Nanobody variants against a Rhodobacterales pyrophosphokinase

The target is 2-amino-4-hydroxy-6-hydroxymethyldihydropteridine pyrophosphokinase, a folate pathway enzyme from Rhodobacterales.

Target sequence, possibly a single domain: MTSDQLCLIALGANLPLRDGDREGGPAATLDAAVKRLEIMAGTQAAVSAFYRTPAFPPGSGPDFVNAAAALRIAGTPEAVLAQLHAVEAEFGRDRAARWATRWGARTLDLDLLAIGARVLPDAGTHGRWRALGPLEAQGQAPDRLILPHPRMQERAFVLVPLADVAPDWRHPILGQTVREMLSALPEAARAEVVALPNRCL

The site spans a helical face around H85 and A89, the strand residues F64, D109 and D111, and a loop that includes P142 and H149.

The binder is a 118-residue nanobody that starts as: EVQLVESGGGLVQAGGSLRLSCAASGFTFSIYYMGWYRQAPGKQRVVVASIVGLGITNYPDSVKGRFTISRDNAKNTVYLQMNSLKPEDTAVYYCAKILSRLWGGAHWGQGTQVTVSS

Predicted starting complex, target first:
Amino acid sequence: MTSDQLCLIALGANLPLRDGDREGGPAATLDAAVKRLEIMAGTQAAVSAFYRTPAFPPGSGPDFVNAAAALRIAGTPEAVLAQLHAVEAEFGRDRAARWATRWGARTLDLDLLAIGARVLPDAGTHGRWRALGPLEAQGQAPDRLILPHPRMQERAFVLVPLADVAPDWRHPILGQTVREMLSALPEAARAEVVALPNRCL
Amino acid sequence: EVQLVESGGGLVQAGGSLRLSCAASGFTFSIYYMGWYRQAPGKQRVVVASIVGLGITNYPDSVKGRFTISRDNAKNTVYLQMNSLKPEDTAVYYCAKILSRLWGGAHWGQGTQVTVSS
């Protein structure tokens, strides 16, 4: 019962173009976001280390800080997603600002990666979204909630932190664990995901 | 099949008001982040308002207090009320379904022109 509502969440925020200040920057944003998620859900989260990753393509914006969290969140998959979006919006400068060069430096993203082993809407539709090429994916938006997230298996900035909190979670369609999916990525892609030192001494 | 159709643009004098509408179809409108962006000639596209499914809104300082985003989930429509318009607000305004870095961006409408004359 309780494992059926375990949500895997990817967190991301852009770095400011300054040194890692204890009071500022995307790492502090992610710390606060995790605490807000725990309050919203009424549960404790397992949280990964924080990682710095480059914006892509190179020069397109500030570096990101990425993390993953696992926690139980009650409700339908759609209600869970809506609650994650509400948390994002509470941090101001939400994901919308990322696509505007002037305001992109402090954007918080919360992506729902999985709810237990649920497949939504169905395996065939998931396969279509998973198979999109980069150009096709850039021009398309999902018409419905797709779980597990159809991009998670190909992104080191998702899988590296996710392996800290759910290394043995098995993708219900691909049959691979997080650890296995991560190992399948090119070493160069994994190497771009760099752990940040603990900000609390 | 996701479609976003903007309307309500036009020519308006400085200090005036204009209300944009965006009719959305082909997705579960009520749960997704929606936004309004604008692109002035020769400039990058920038956000001017966003709204999540639960109604929390965000604005950049340049339009805060003048622009108001709202949504009607029963009509699958998002609105932008623009007051105290300035010539600097002249742009093509786009409705968007806003996505994360993991999805790779936003899904855009075709845009509607707003021209503010002095």
């Amino acid at each position: 019962m309780t494992s059926d509502q375990l949500c895997l969440i990817a967190l991301g925020a852009n770095l400011p173009l300054r040194d890692g200040d204890r009071e500022g920057g995307p790492a502090a944003t992610l710390d606060a976001a995790v605490k807000r998620l725990e309050i919203m859900a009424g549960t404790q989260a397992a949280v990964s280390a924080f990682y710095r990753t480059p914006a892509f393509p190179p020069g397109s914006g500030p570096d990101f800080v990425n993390a993953a969290a696992a926690l139980r969140i009650a409700g339908t998959p759609e209600a869970v997603l809506a609650q994650l979006h509400a948390v994002e919006a509470e941090f101001g400068r939400d994901r919308a600002a990322r696509w505007a060069t002037r305001w992109g430096a402090r954007t918080l993203d919360l992506d729902l990666l999985a709810i237990g082993a649920r497949v939504l809407p169905d395996a065939g539709t998931h396969g279509r979204w998973r198979a999109l090429g980069p150009l096709e994916a850039q021009g398309q938006a999902p018409d419905r909630l797709i779980l597990p997230h159809p991009r998670m298996q190909e992104r080191a900035f998702v899988l590296v932190p996710l392996a800290d909190v759910a290394p043995d979670w098995r993708h219900p369609i691909l049959g691979q664990t997080v650890r296995e999916m991560l190992s399948a990525l090119p070493e160069a892609a994994r190497a771009e995901v760099v752990a940040l030192p603990n900000r609390c001494l | 099949e996701v479609q976003l159709v903007e309307s309500g643009g036009g020519l308006v004098q400085a200090g005036g008001s204009l209300r944009l509408s965006c009719a959305a179809s082909g997705f579960t409108f009520s749960i997704y982040y929606m936004g309004w962006y604008r692109q002035a000639p020769g400039k990058q596209r920038v956000v001017v308002a966003s709204i999540v499914g639960l109604g929390i809104t965000n604005y950049p300082d340049s339009v805060k207090g003048r622009f108001t985003i709202s949504r009607d989930n029963a009509k699958n429509t998002v609105y932008l009320q623009m007051n105290s318009l300035k010539p600097e607000d002249t742009a093509v305004y786009y409705c968007a379904k806003i996505l994360s870095r993991l999805w790779g961006g936003a899904h855009w409408g075709q845009g509607t022109q707003v021209t503010v004359s002095s």

Numbering is sequential along each chain. All structures and outcomes come from comparing computer-predicted interfaces, not from measurements. Each variant is built on the best design so far, called the baseline, and compared with it.

Problem: What do I98→Q, L102→N and W103→S do together in the binder's CDR3?

Solution: Predicted affinity falls sharply. I98 has no steady contact, but L102 sits against target F157 and V158, and W103 against W129, P142 and P150. No reliable pose emerges, possibly because small polar side chains cannot replace that hydrophobic packing.

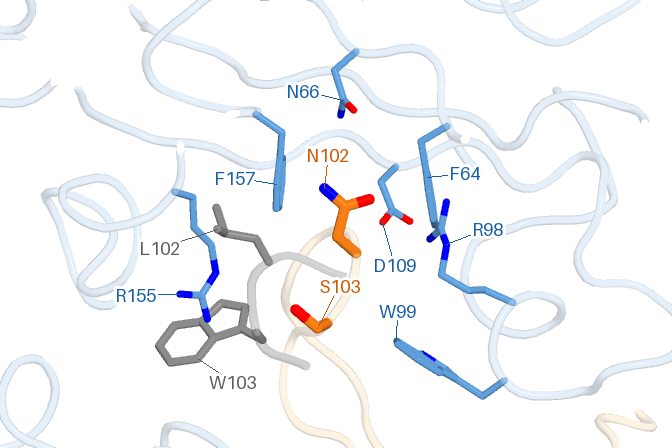
L102→N and W103→S overlaid on the earlier pose near target F64, D109 and F157, with old side chains gray, new ones orange and target residues blue. The close-ups each come from a single predicted structure, whose polar contacts are dashed; the discussion ignores those that don't recur across predictions.

Problem: How does N58→G in CDR2 fare?

Solution: It ranks lower. N58 hydrogen-bonds to the backbone of target A89. Glycine has no side chain to do so, a likely cause, although the new pose is uncertain.

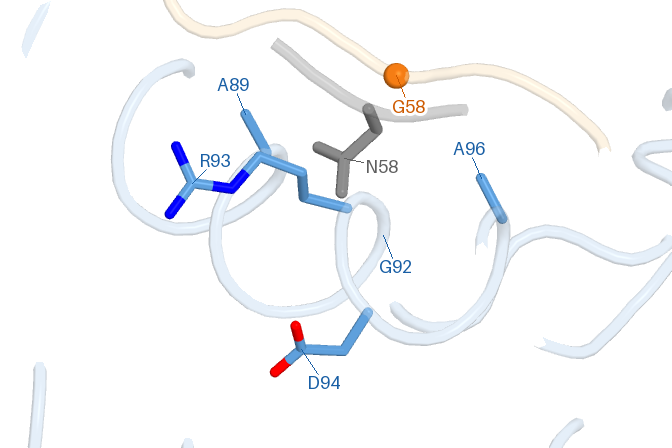
N58→G near target A89, G92 and R93.

Problem: What if CDR3 takes S100→W, L102→Y and H107→W?

Solution: The calculation strongly disfavors this set. In the baseline, S100 hydrogen-bonds to target D111, L102 lies against that same aspartate, and H107 touches A141. Larger rings may crowd the site, but the variant cannot be placed reliably.

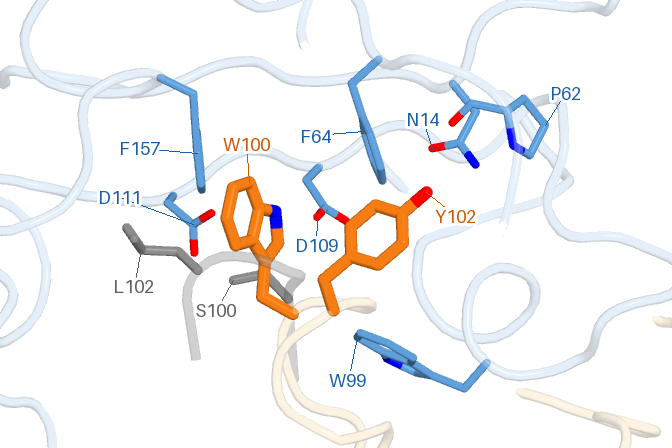
S100→W and L102→Y overlaid on the earlier pose near target D109, D111 and F157.

Problem: What follows from Y32→F in CDR1?

Solution: Predicted affinity rises, and this becomes the baseline. Tyrosine hydrogen-bonds to the backbone of target R144, whereas phenylalanine packs along P142, D143 and R144. Losing the hydroxyl may let the ring settle against the loop. Binder S50 also gains contact with target W99.

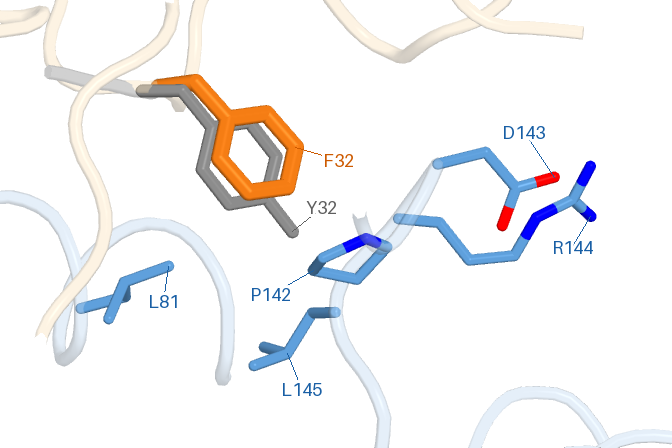
Y32→F beside target P142, D143 and R144.

Problem: How does A106→D in CDR3 compare?

Solution: It is computed to be favorable and is carried forward. Alanine grazes target R102 and R106, aspartate grazes only R102, and binder V47 and S50 lose contact with target W99. These contacts do not explain the gain, though attraction between the carboxylate and nearby arginines might.

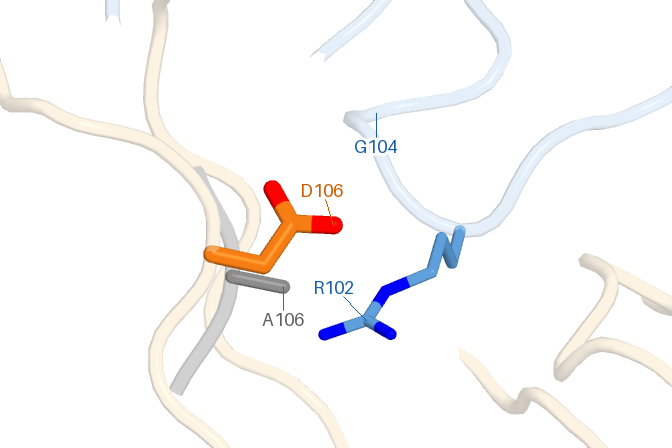
A106→D near target R102 and G104.

Problem: What about Y33→F, N58→T and I98→L, one in each CDR?

Solution: The variant ranks far lower, with no dependable pose. In the baseline, Y33 rests on target H85, N58 bonds to the backbones of A89 and R93, and I98 only brushes R106. Threonine may be too short for those bonds, but its effect is not isolated.

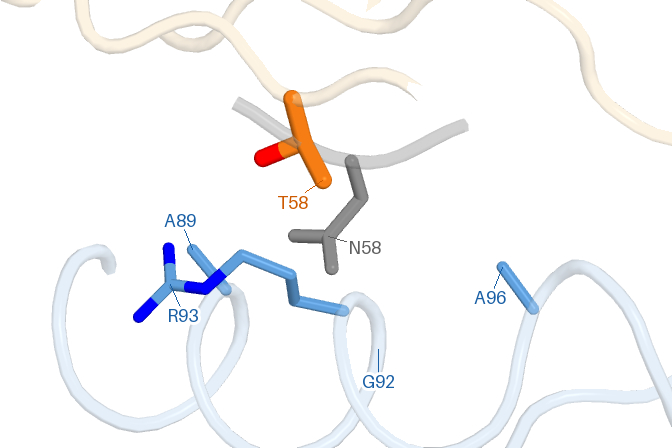
N58→T near target A89 and R93.

Problem: What happens with I31→Y in CDR1 plus K97→V and R101→Y in CDR3?

Solution: Predicted affinity drops steeply. I31 contacts target E78 and H85, K97 bonds to the P142 backbone, and R101 bonds to T53, N66 and the P54 backbone. Without a trustworthy new pose, the cause stays unresolved.

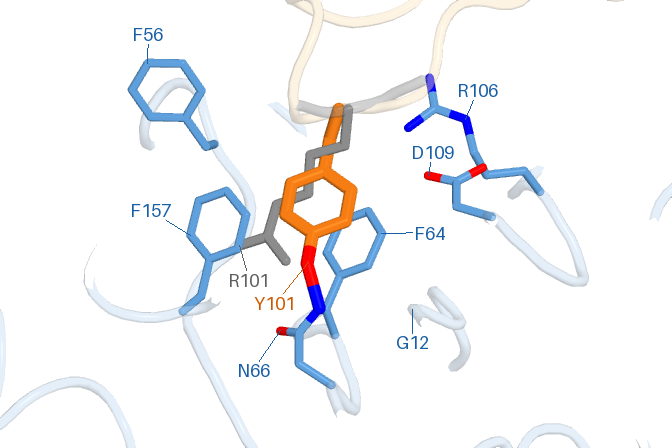
R101→Y near target F64, N66 and F157.

Problem: How do Y33→F, S100→R and W103→Q fare together?

Solution: They are computed to be very unfavorable, and the binder's placement is uncertain. The changes remove the serine that bonds to target D111 and the tryptophan that bonds to H149, and alter the ring beside H85. Any of these could contribute.

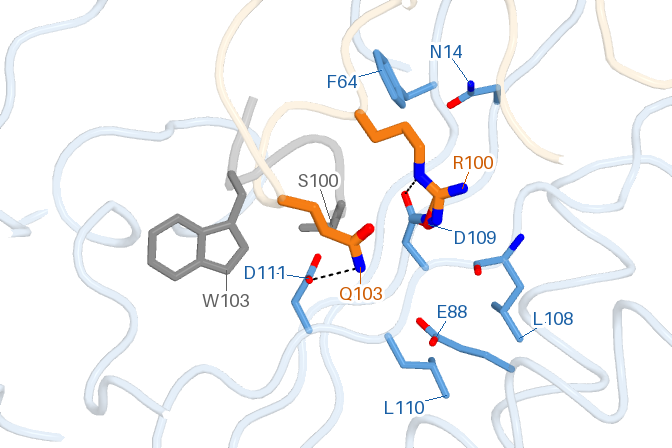
S100→R and W103→Q near target E88, D109 and D111.

Problem: What happens with F32→W and Y33→P in CDR1 plus R101→V in CDR3?

Solution: The variant ranks higher, and all three changes join the baseline. W32 keeps contact with target P142 but not D143 or R144, and P33 rests on H85 as tyrosine does. V101 gives up arginine's bonds to T53, P54 and N66, keeps the backbone bond to D109, and lies against F64 and R106. The contacts offer no clear reason for the gain; proline may stiffen CDR1 in a suitable shape.

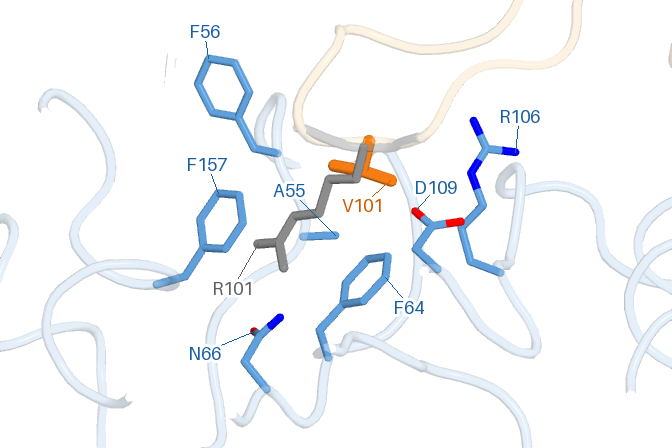
R101→V near target F64, R106 and D109.

Problem: What does T28→F do in CDR1?

Solution: Predicted affinity falls. T28 hydrogen-bonds to the backbone of target D143, while phenylalanine leans on E78 instead. The new packing, including binder W32 on target H85, apparently does not repay the lost bonds.

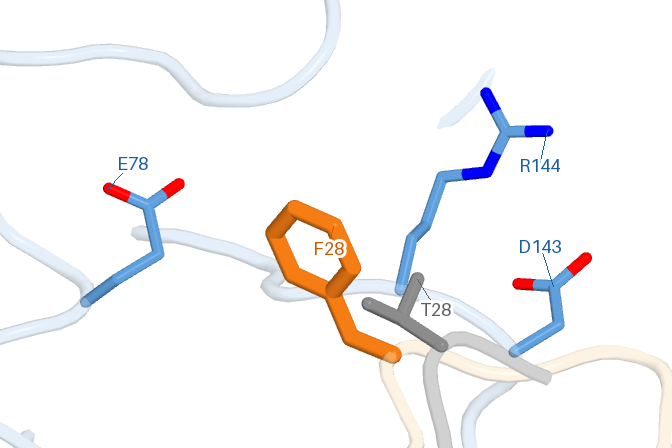
T28→F near target E78 and D143.

Problem: What does W103→S do alone?

Solution: It is strongly disfavored by the calculation. Serine still hydrogen-bonds to target H149 but loses the packing against W129, P142, I146, H149 and P150. This suggests that the broad indole surface supplies what a hydrogen bond alone cannot.

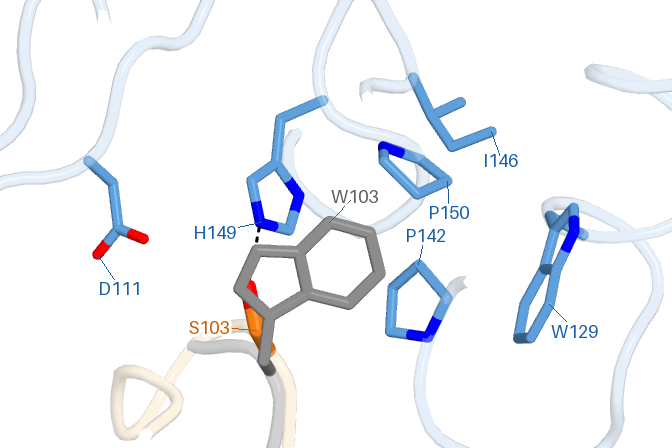
W103→S among target W129, P142, H149 and P150.

Problem: How does L102→W compare?

Solution: It ranks much lower. Tryptophan adds a hydrogen bond to target D111 but loses leucine's contacts with R151 and R155. Binder W103 also loses its bond to target H149, and binder L99 leaves target P142, so the bulkier ring probably displaces its neighbors.

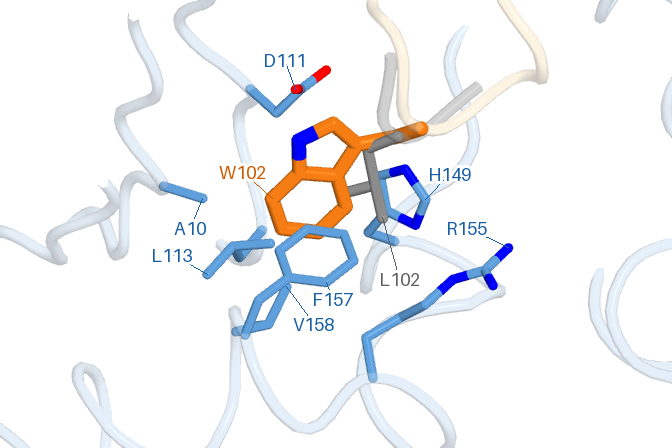
L102→W among target D111, H149, R155 and F157.

Problem: What follows from I56→M in CDR2?

Solution: Predicted affinity is essentially unchanged, and I56 stays. Both side chains cover target A86 and A89, so this helical patch seems to accept either hydrophobic shape.

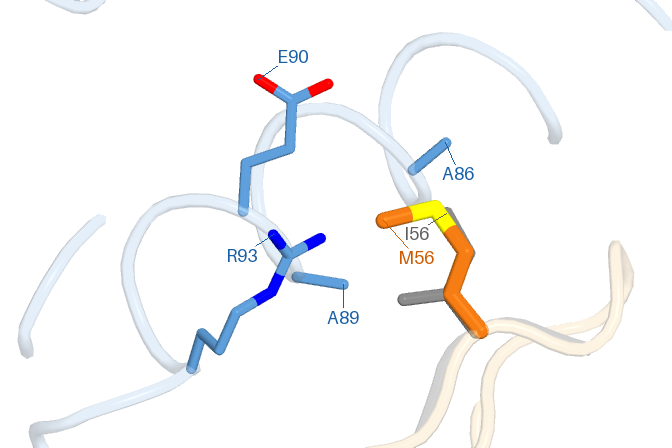
I56→M beside target A86 and A89.

Problem: What about N58→L?

Solution: This change is computed to be highly unfavorable. Leucine touches target G92, R93 and W99 but cannot make asparagine's bonds to the A89 and R93 backbones. Binder V52 also loses contact with target A89. Since the two side chains are similar in size, the polar amide is probably what counts.

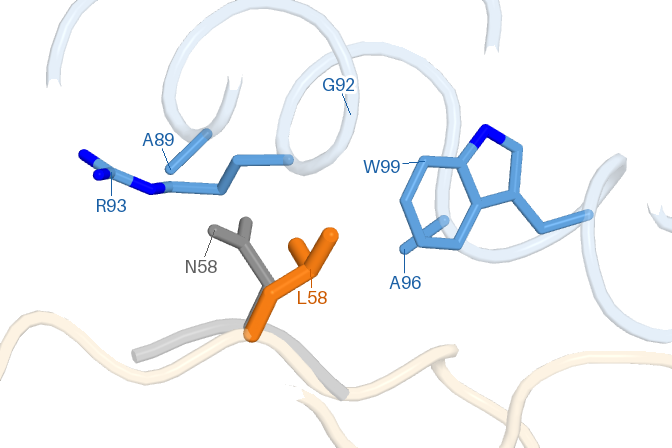
N58→L near target A89, R93 and W99.

Problem: What if P33→Y restores the starting residue?

Solution: Predicted affinity falls sharply. Proline sits on target H85, while the tyrosine variant has no reliable pose. Tyrosine does contact H85 in earlier baselines, so the preference may depend on the accompanying changes, perhaps the bulky binder W32 next door.

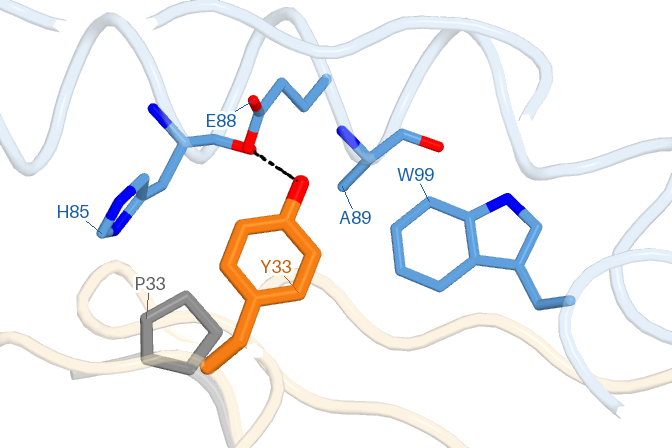
P33→Y near target H85, E88 and W99.

Problem: What if V101→R restores the starting residue?

Solution: The variant ranks about level, and V101 stays. Arginine regains its bonds to target T53, P54 and N66 and its contact with F157, without a clear net benefit. Both residues touch F64 and bond to D109 through their backbone, which may be what matters here.

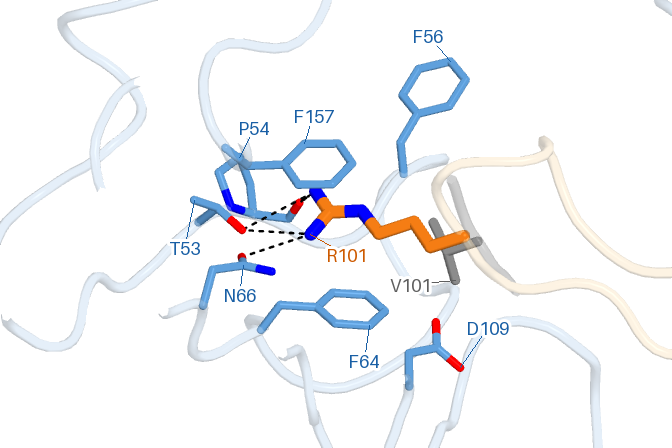
V101→R near target T53, P54, F64 and N66.

Problem: How does S100→H fare?

Solution: The calculation disfavors it heavily. Histidine bonds to target E88 and the L110 backbone but loses serine's hydrogen bond to D111. A small hydroxyl seems to suit this acidic spot better than a ring does.

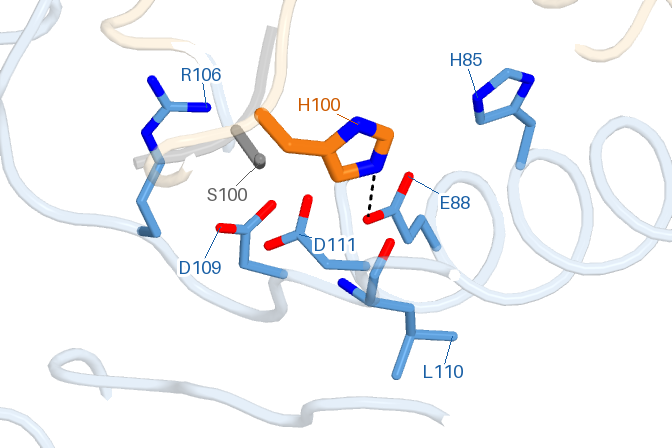
S100→H among target E88, D109, L110 and D111.

The best design overall carries Y32→W, Y33→P, R101→V and A106→D. It ranks far higher than the start, and its interface is predicted with confidence.

Final sequence: EVQLVESGGGLVQAGGSLRLSCAASGFTFSIWPMGWYRQAPGKQRVVVASIVGLGITNYPDSVKGRFTISRDNAKNTVYLQMNSLKPEDTAVYYCAKILSVLWGGDHWGQGTQVTVSS

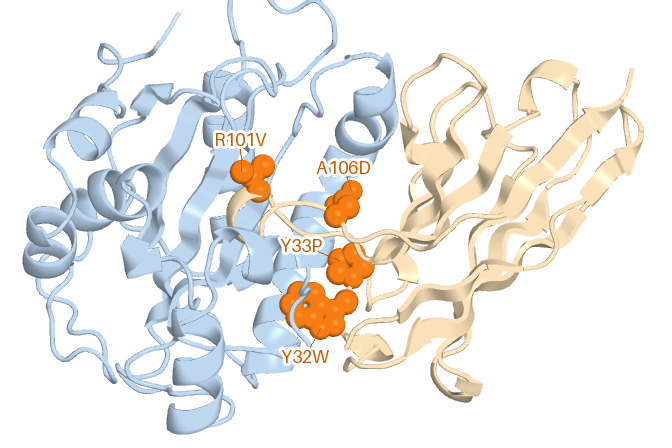
The final complex, with the target pale blue, the binder pale orange and side chains that differ from the start as orange spheres.

The predictions favor a binder anchored by CDR3, with a small hydrogen-bonding serine at 100 for target D111, leucine at 102 against R155, F157 and V158, and tryptophan at 103 against W129, P142 and H149. Binder position 101 accepts valine or arginine, and aspartate is preferred to alanine at 106, near target R102.

Along the target's helix, they favor the binder's N58 for backbone hydrogen bonds, isoleucine or methionine at 56, and proline at 33 when W32 and V101 are present. On the loop side, they favor binder T28 bonded to target D143 and an aromatic ring without a hydroxyl at 32 against target P142.

The changes to avoid, by these calculations, are added bulk at binder positions 28, 100 or 102, a small residue at 103, and loss of the amide at 58. New contacts at these positions are not predicted to make up for the ones they displace.